# Replacements in a minibinder against a DUF3237 family protein

The target is a DUF3237 family protein from the Bacteroidota/Chlorobiota group.

Target sequence: METITKSLDINSAVKHLFDEEISLTGITEFGISWEDLISGNVVLPPQGTRFNIAFEGKVFGEKINGDIKGVDYLYVRSDGKFELNIQASILTDDGVMIHIQESGVSSPNPDGTAKLNLNLSFLTNSQEYNWLNQKQIWAVGIVDMVQGNVSMKCYTN

Starting binder: NPPFLDLSRDQLIRIMAGYIRYLAEQAGIKSPSDLLDGGGEDSSPKFRRMVKKLQKRFPEFSEEEIAEIIREVLSQ

Modelled complex:
Amino acid sequence: METITKSLDINSAVKHLFDEEISLTGITEFGISWEDLISGNVVLPPQGTRFNIAFEGKVFGEKINGDIKGVDYLYVRSDGKFELNIQASILTDDGVMIHIQESGVSSPNPDGTAKLNLNLSFLTNSQEYNWLNQKQIWAVGIVDMVQGNVSMKCYTN
Amino acid sequence: NPPFLDLSRDQLIRIMAGYIRYLAEQAGIKSPSDLLDGGGEDSSPKFRRMVKKLQKRFPEFSEEEIAEIIREVLSQ
Repeated sequence: METITKSLDINSAVKHLFDEEISLTGITEFGISWEDLISGNVVLPPQGTRFNIAFEGKVFGEKINGDIKGVDYLYVRSDGKFELNIQASILTDDGVMIHIQESGVSSPNPDGTAKLNLNLSFLTNSQEYNWLNQKQIWAVGIVDMVQGNVSMKCYTN
Repeated sequence: NPPFLDLSRDQLIRIMAGYIRYLAEQAGIKSPSDLLDGGGEDSSPKFRRMVKKLQKRFPEFSEEEIAEIIREVLSQ
């Protein structure tokens, strides 16, 4: 009994996977401007609003290096919280495509930044990278919503 | 490099104005006179702290430009 419970401990299992440096490259608005959202000069409707936010950047890590790109299909709740829903891909420096699905909830700051806390799900058929398919992967970071820059640190168990 | 949002100066000032109102609320500043705690704006510690924090966040604006924006925002 106790041996099984102890095997579930996650004490020193946290490992850095890679860092991300990302630029936001485009935004599609659905009735509310991104600027009005950032400034707080808007009353959000009961259904909330959406933005499709394209991005691209680089990933840097011991085992994974390459180019990342994708889209955040962002849902902004009527209470102002961000529900992130990201579909992305990494093209590794050695030519492998990795699919990434990301999700999380964030609260924007009044200075036009937001802290990001994301759960990541990786998918690849590559024998070199398929160990990612069963990992718990998460990231923390910060976005500058005005300048369109994102820095992320990504971890795994 | 084109900017992500291609924001005009007026749009940036609207974003900054929202942040100014937040900073004022956190500091207990309810009117422009609360910033002037012993002299003109240039000698007020609260005013200078706000200007420097805003310039760090919005480096495309000078301290003088930011000071004018603070005055306008807090004057209503």

All structures and effects on binding here are computed, so they are plausible estimates rather than measurements.

## Candidate 1

How do the binder replacements N1S, P2R and L7F fare against the starting design?

They come out ahead in the prediction. Binder N1 and P2 have no stable contacts, whereas S1 lies against target I27 and T28, and R2 pairs its backbone with target I27 and forms salt bridges to E29 and E35. F7 keeps leucine's contact with target E35 and adds V146. Any of these could contribute. All three carry forward into the reference, the running best against which each candidate is built and compared.

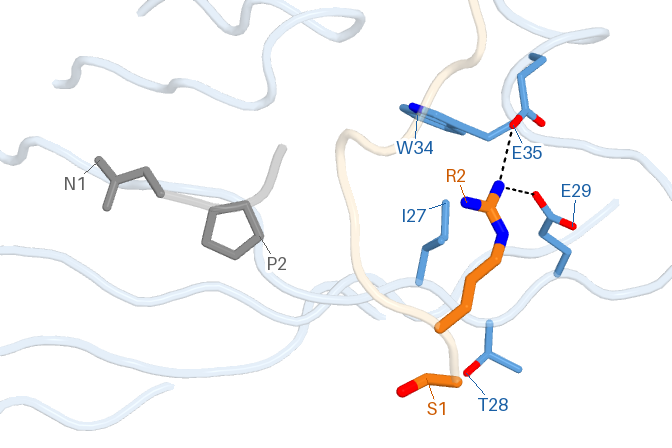
P2R and N1S near target I27, T28, E29 and E35, with the old binder overlaid on the new pose, old side chains gray, new ones orange and target residues blue. Only one of the repeated predictions is pictured each time, with dashes for its possible hydrogen bonds; some don't hold up in repeat predictions, and the text doesn't count them.

## Candidate 2

What does F4D do?

It comes out far behind, with no reliable predicted pose. Binder F4 rests on target L24 through I27, W34, M145 and G148, and pairs its backbone with T25. A small, charged aspartate probably cannot cover this largely nonpolar patch and is costly to bury.

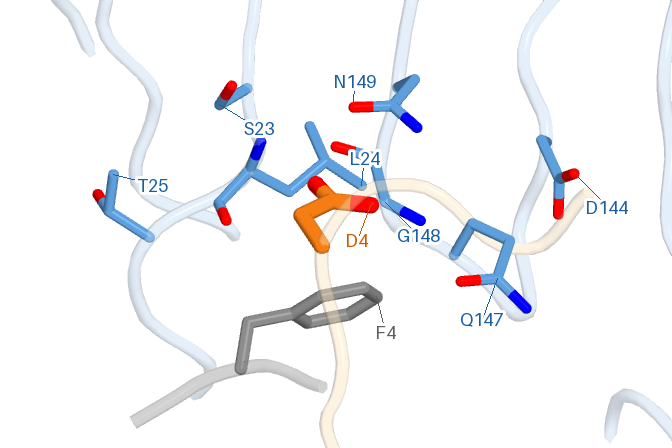
F4D overlaid on the reference pose, near target L24, T25 and G148.

## Candidate 3

What follows from combining F4T, R21T and Y22N?

The prediction puts this candidate far behind and cannot place it with confidence. It removes the F4 ring and, in the binder's first helix, changes R21, which grazes target N41, and Y22, which rests on target P110. Losing F4 is a plausible cause, though not an isolated one.

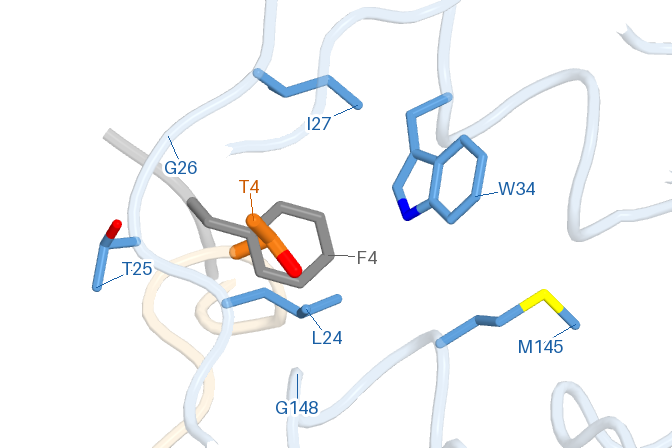
F4T overlaid on the reference pose, near target L24, T25, W34 and M145.

## Candidate 4

Where do F7L and I15M leave the binder?

It comes out behind in the prediction. L7 still meets target E35 and V146 and adds I38. In the first helix, M15 keeps target V146 but trades I38 for S39 and G112, while binder L5 loses target G148. This reshuffling does not show which replacement is responsible.

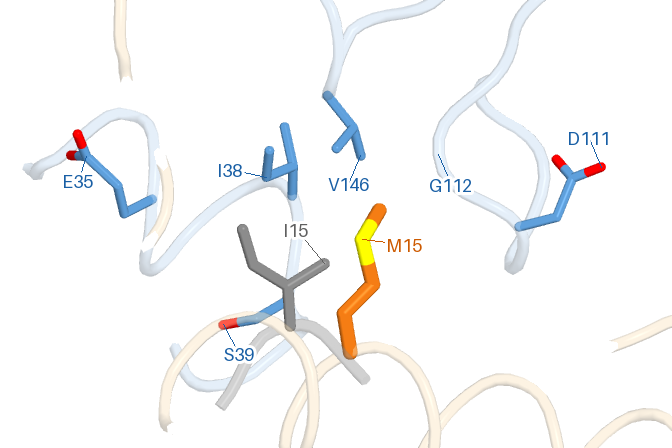
I15M beside target I38, S39, G112 and V146.

## Candidate 5

How does the loop replacement E60A compare?

The candidate falls behind in the prediction. Binder E60 only brushes target Q147, and alanine has no lasting contact. Elsewhere, F7 gains target W34, while S1 loses target T28 and L5 loses target G148. These small shifts offer no clear explanation.

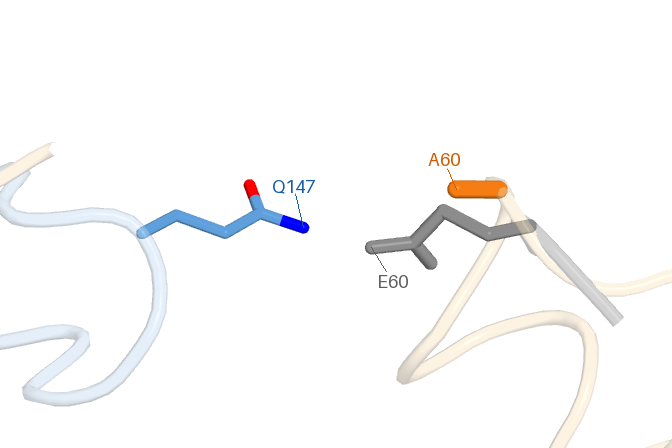
E60A beside target Q147.

## Candidate 6

What happens with S1Q and F4W?

The pair comes out far behind, and its predicted placement is uncertain. In the reference, S1 touches target I27 and T28, and F4 sits among target L24, W34 and M145. Tryptophan is aromatic too but may be too bulky there, although S1Q could share the blame.

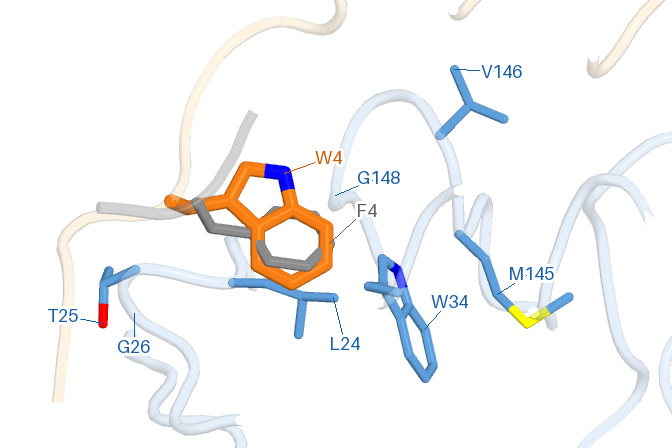
F4W among target L24, T25, W34 and M145.

## Candidate 7

How do Q11S and G39K fare together?

They come out ahead in the prediction, and both enter the reference. S11, in the first helix, keeps glutamine's hydrogen bond to target E35. The backbone of binder S8 now also bonds to E35, and F7 gains target W34 and I38, though F4 and L5 shed some contacts. The shorter serine may let this segment settle against the target helix. Binder position 39 has no stable contact before or after, but its contribution cannot be excluded.

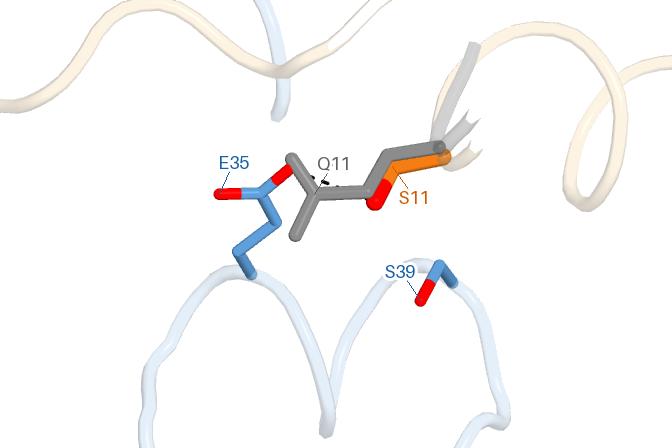
Q11S near target E35 and S39, with the old binder overlaid on the new pose.

## Candidate 8

What is the effect of I15L?

Leucine comes out ahead in the prediction and is carried forward. Binder I15 touches target I38 and S39, whereas L15 keeps S39, gives up I38 and reaches the target loop at D111 and G112. The two side chains are isomers, so the gain probably reflects shape: leucine branches farther from the backbone.

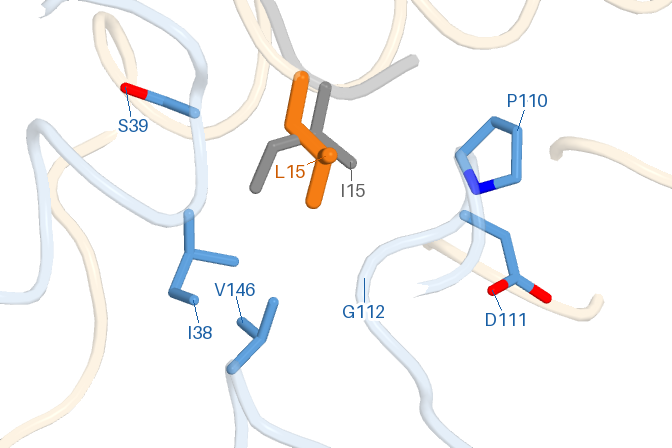
I15L among target I38, S39, D111 and G112.

## Candidate 9

How does Y22W compare with the reference?

The two are about level in the prediction, so Y22 stays. Either ring lies against target P110. Aromatic faces pack well on proline, and the larger ring finds no new partner.

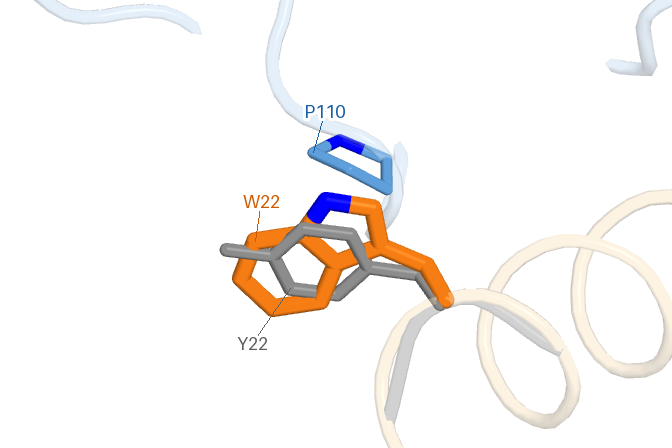
Y22W beside target P110.

## Candidate 10

What does K46A do in the binder's second helix?

The prediction is essentially unchanged, and K46 is retained. Neither lysine nor alanine makes a consistent target contact, which fits a position outside the interface.

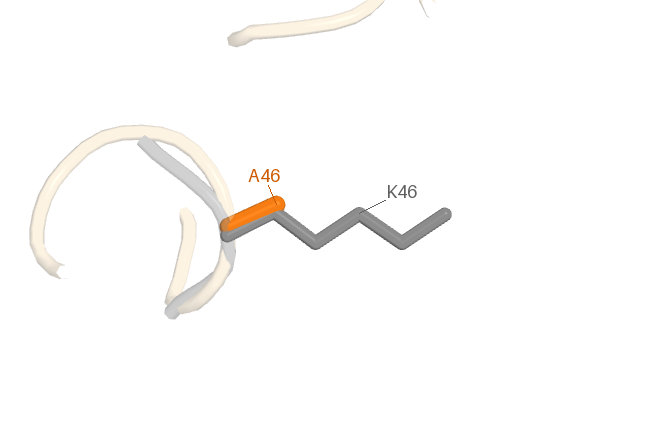
K46A, with no target residue near enough to draw.

## Candidate 11

Where does the combination of R2M, F7E and S11N land?

It lands far behind in the prediction, without a dependable pose. Methionine cannot reproduce the salt bridge from R2 to target E29. Glutamate puts a negative charge where F7 meets target W34, I38, V146 and the acidic E35, and asparagine alters a hydrogen-bond partner of that same E35. Each could hurt, but their effects are not separated.

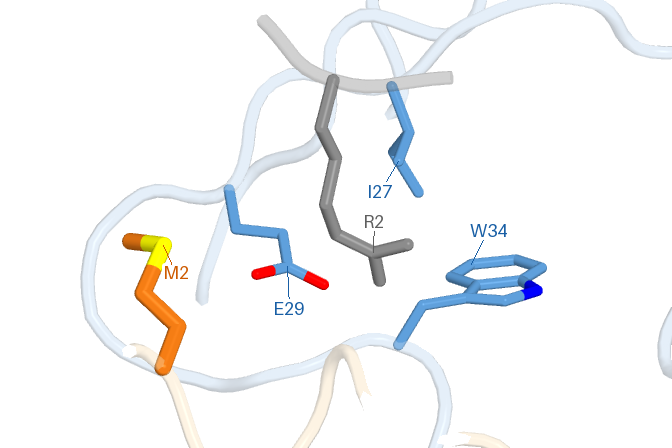
R2M overlaid on the reference pose, near target I27, E29 and W34.

## Candidate 12

What comes of R57Q in the second helix?

Glutamine comes out far behind in the prediction. Like arginine, it touches target D111 and hydrogen-bonds to its backbone, but the salt bridge to target D144 disappears. Binder L15 also loses D111. Since the hydrogen bond survives, arginine's charge and reach are probably what matter in this acidic region.

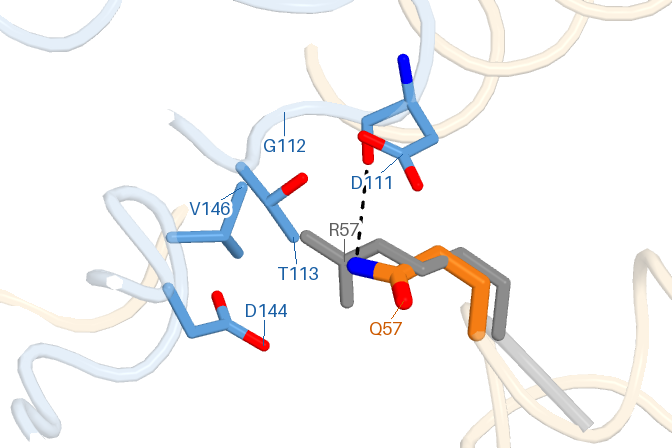
R57Q near target D111 and D144.

## Candidate 13

How does the binder respond to F4N, L12F and L15M?

It comes out far behind, and the prediction settles on no trustworthy arrangement. A small polar group replaces the F4 ring, a larger residue replaces L12 where it skims target V146, and methionine replaces L15 against target S39, D111 and G112. The result echoes F4D, though the helix replacements may contribute.

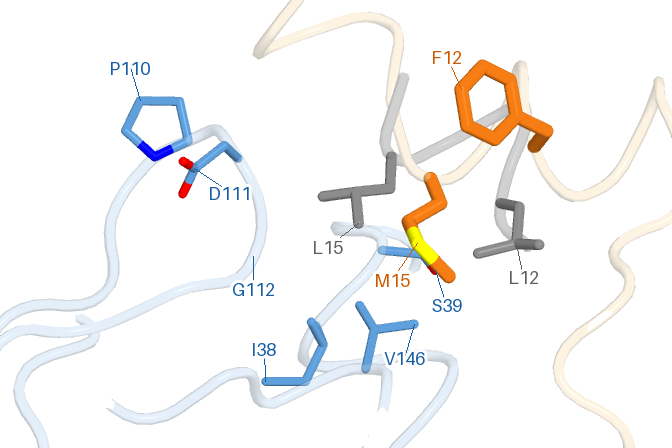
L15M and L12F overlaid on the reference pose, near target S39, D111, G112 and V146.

## Candidate 14

What do S11K and Y22L do together?

They put the binder far behind in the prediction. K11 gains a salt bridge to target D36 but loses serine's hydrogen bond to E35. The backbone bond from binder S8 to E35 also goes, as does the contact of F7 with target W34. L22 still touches target P110, though without an aromatic face. New salt bridges, including one from R2 to target E35, apparently do not compensate.

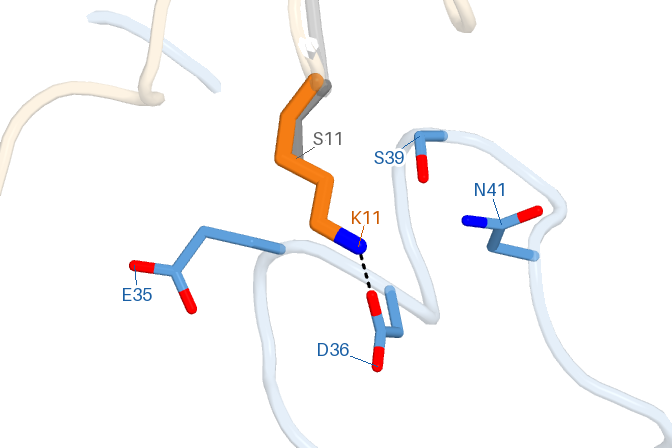
S11K near target E35 and D36.

## Candidate 15

What is the result of L15V, R57H and E60D?

This candidate comes out far behind in the prediction. The shorter V15 meets target I38 and S39 but no longer D111 or G112. H57 hydrogen-bonds to target D144 and Q147, without arginine's salt bridge or hold on D111. D60 has no stable partner, and binder S8 and S11 lose hydrogen bonds to target E35. Given R57Q, losing arginine is a likely contributor.

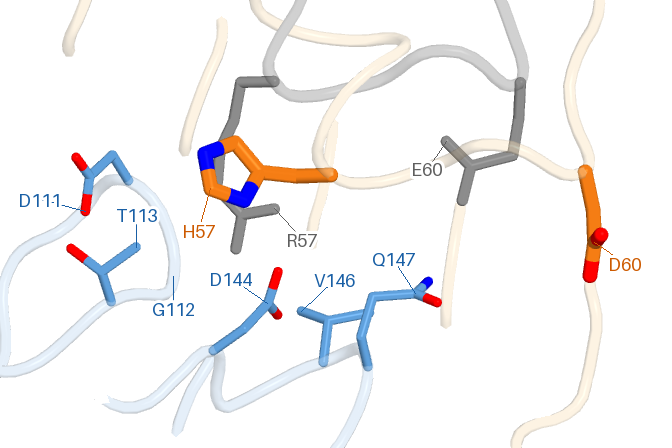
R57H and E60D near target D111, D144 and Q147.

## Candidate 16

How do G18N and Y22W fare in the first helix?

The prediction is roughly a tie, and neither is kept. N18 hydrogen-bonds to the backbone of target S39, where glycine has no regular contact, and W22 stays on target P110. The new bond may simply replace one with water.

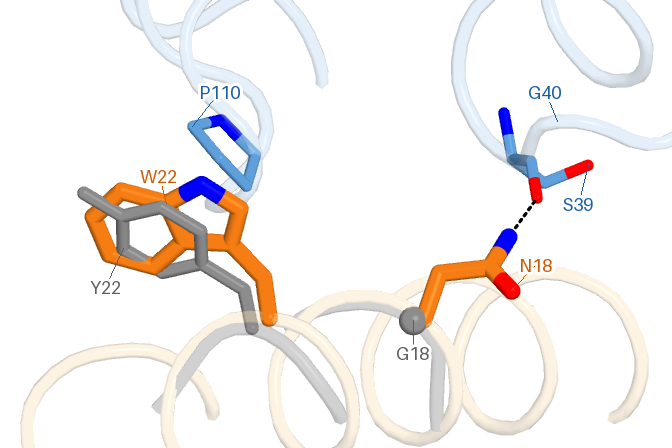
Y22W and G18N near target S39, G40 and P110.

## Candidate 17

What does R2L do on its own?

Leucine comes out behind in the prediction. The salt bridge to target E29 and backbone pairing with I27 give way to glancing contacts with target L24 and Q147. Binder F4 gains target G26 and I27 but loses W34, G148 and its backbone bond to T25. The charge at position 2 may therefore help align this whole loop.

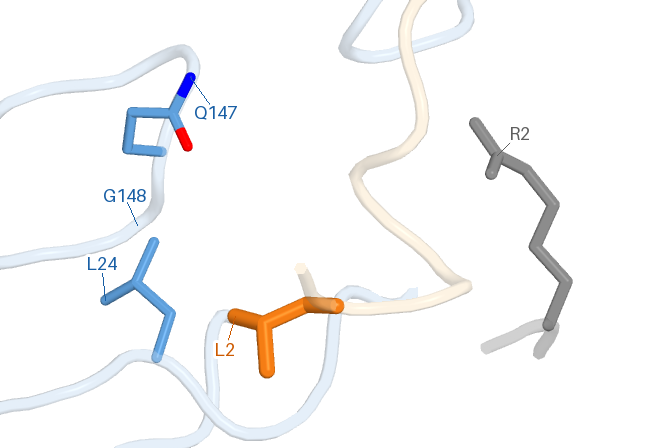
R2L near target L24, Q147 and G148, with the old binder overlaid on the new pose.

## Candidate 18

Where do R2F, F4M and F7Y place the candidate?

The prediction places it behind the reference. F2 lies on target T25 and G26, and M4 on target I27, without the former backbone pairing or salt bridge to E29. Y7 hydrogen-bonds to target W34 and the M145 backbone, while L15 loses target S39 and D111. The losses seem to outweigh the new bonds, but no replacement is isolated.

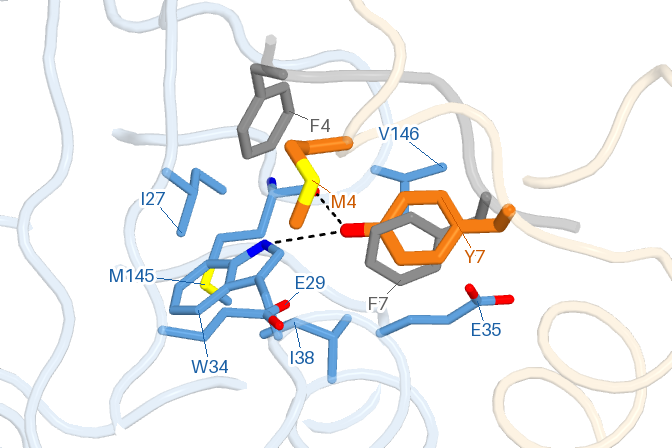
F4M and F7Y near target I27, W34, E35 and M145.

## Candidate 19

How does R2K compare?

Lysine comes out about even in the prediction, so R2 stays. K2 preserves the backbone bond with target I27 and the salt bridge to E29. Alongside R2L, this suggests that a long, positive side chain matters more than arginine specifically.

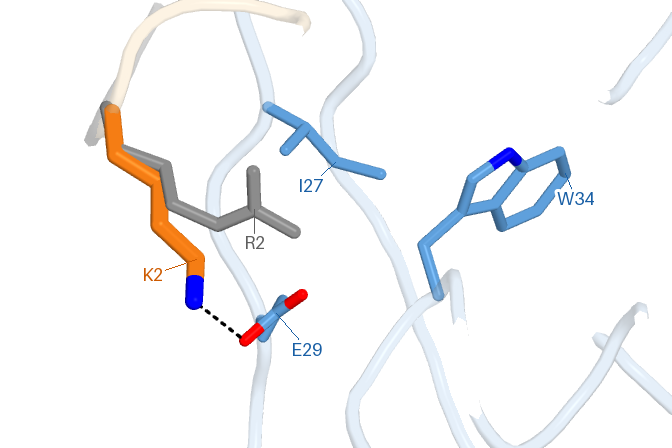
R2K beside target I27, E29 and W34.

## What this target wants from a binder

The best design is candidate 8, which carries N1S, P2R, L7F, Q11S, I15L and G39K and comes out far ahead of the start in the prediction, with a confidently modelled interface.

Final binder: SRPFLDFSRDSLIRLMAGYIRYLAEQAGIKSPSDLLDGKGEDSSPKFRRMVKKLQKRFPEFSEEEIAEIIREVLSQ

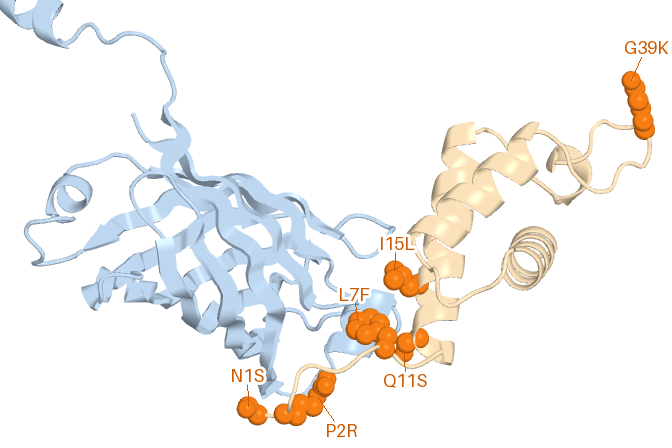
The final complex, with the target pale blue, the binder pale orange and side chains that differ from the start as orange spheres.

The predictions favor a binder whose N-terminal loop pairs its backbone with target T25 and I27. That loop does best with arginine or lysine at position 2 facing target E29, and phenylalanine at 4 against target L24, W34 and G148. Binder F7 covers target W34, I38 and V146, while S8 and the small, polar S11 hydrogen-bond to target E35, although F7 and S11 are tested only in combinations.

Along the binder's helices, the predictions favor leucine at 15 reaching target D111 and G112, and arginine at 57 linking target D111 and D144. Binder Y19 and Y22 rest on target P110, with tryptophan serving about equally at 22.

The modelled results argue against aspartate at binder position 4, and probably other small polar residues or tryptophan there. They also discourage removing the positive charge at 2 or 57 and, for unclear reasons, making E60A. An added hydrogen bond or salt bridge is no guarantee of better predicted binding, especially when existing contacts are lost along the way.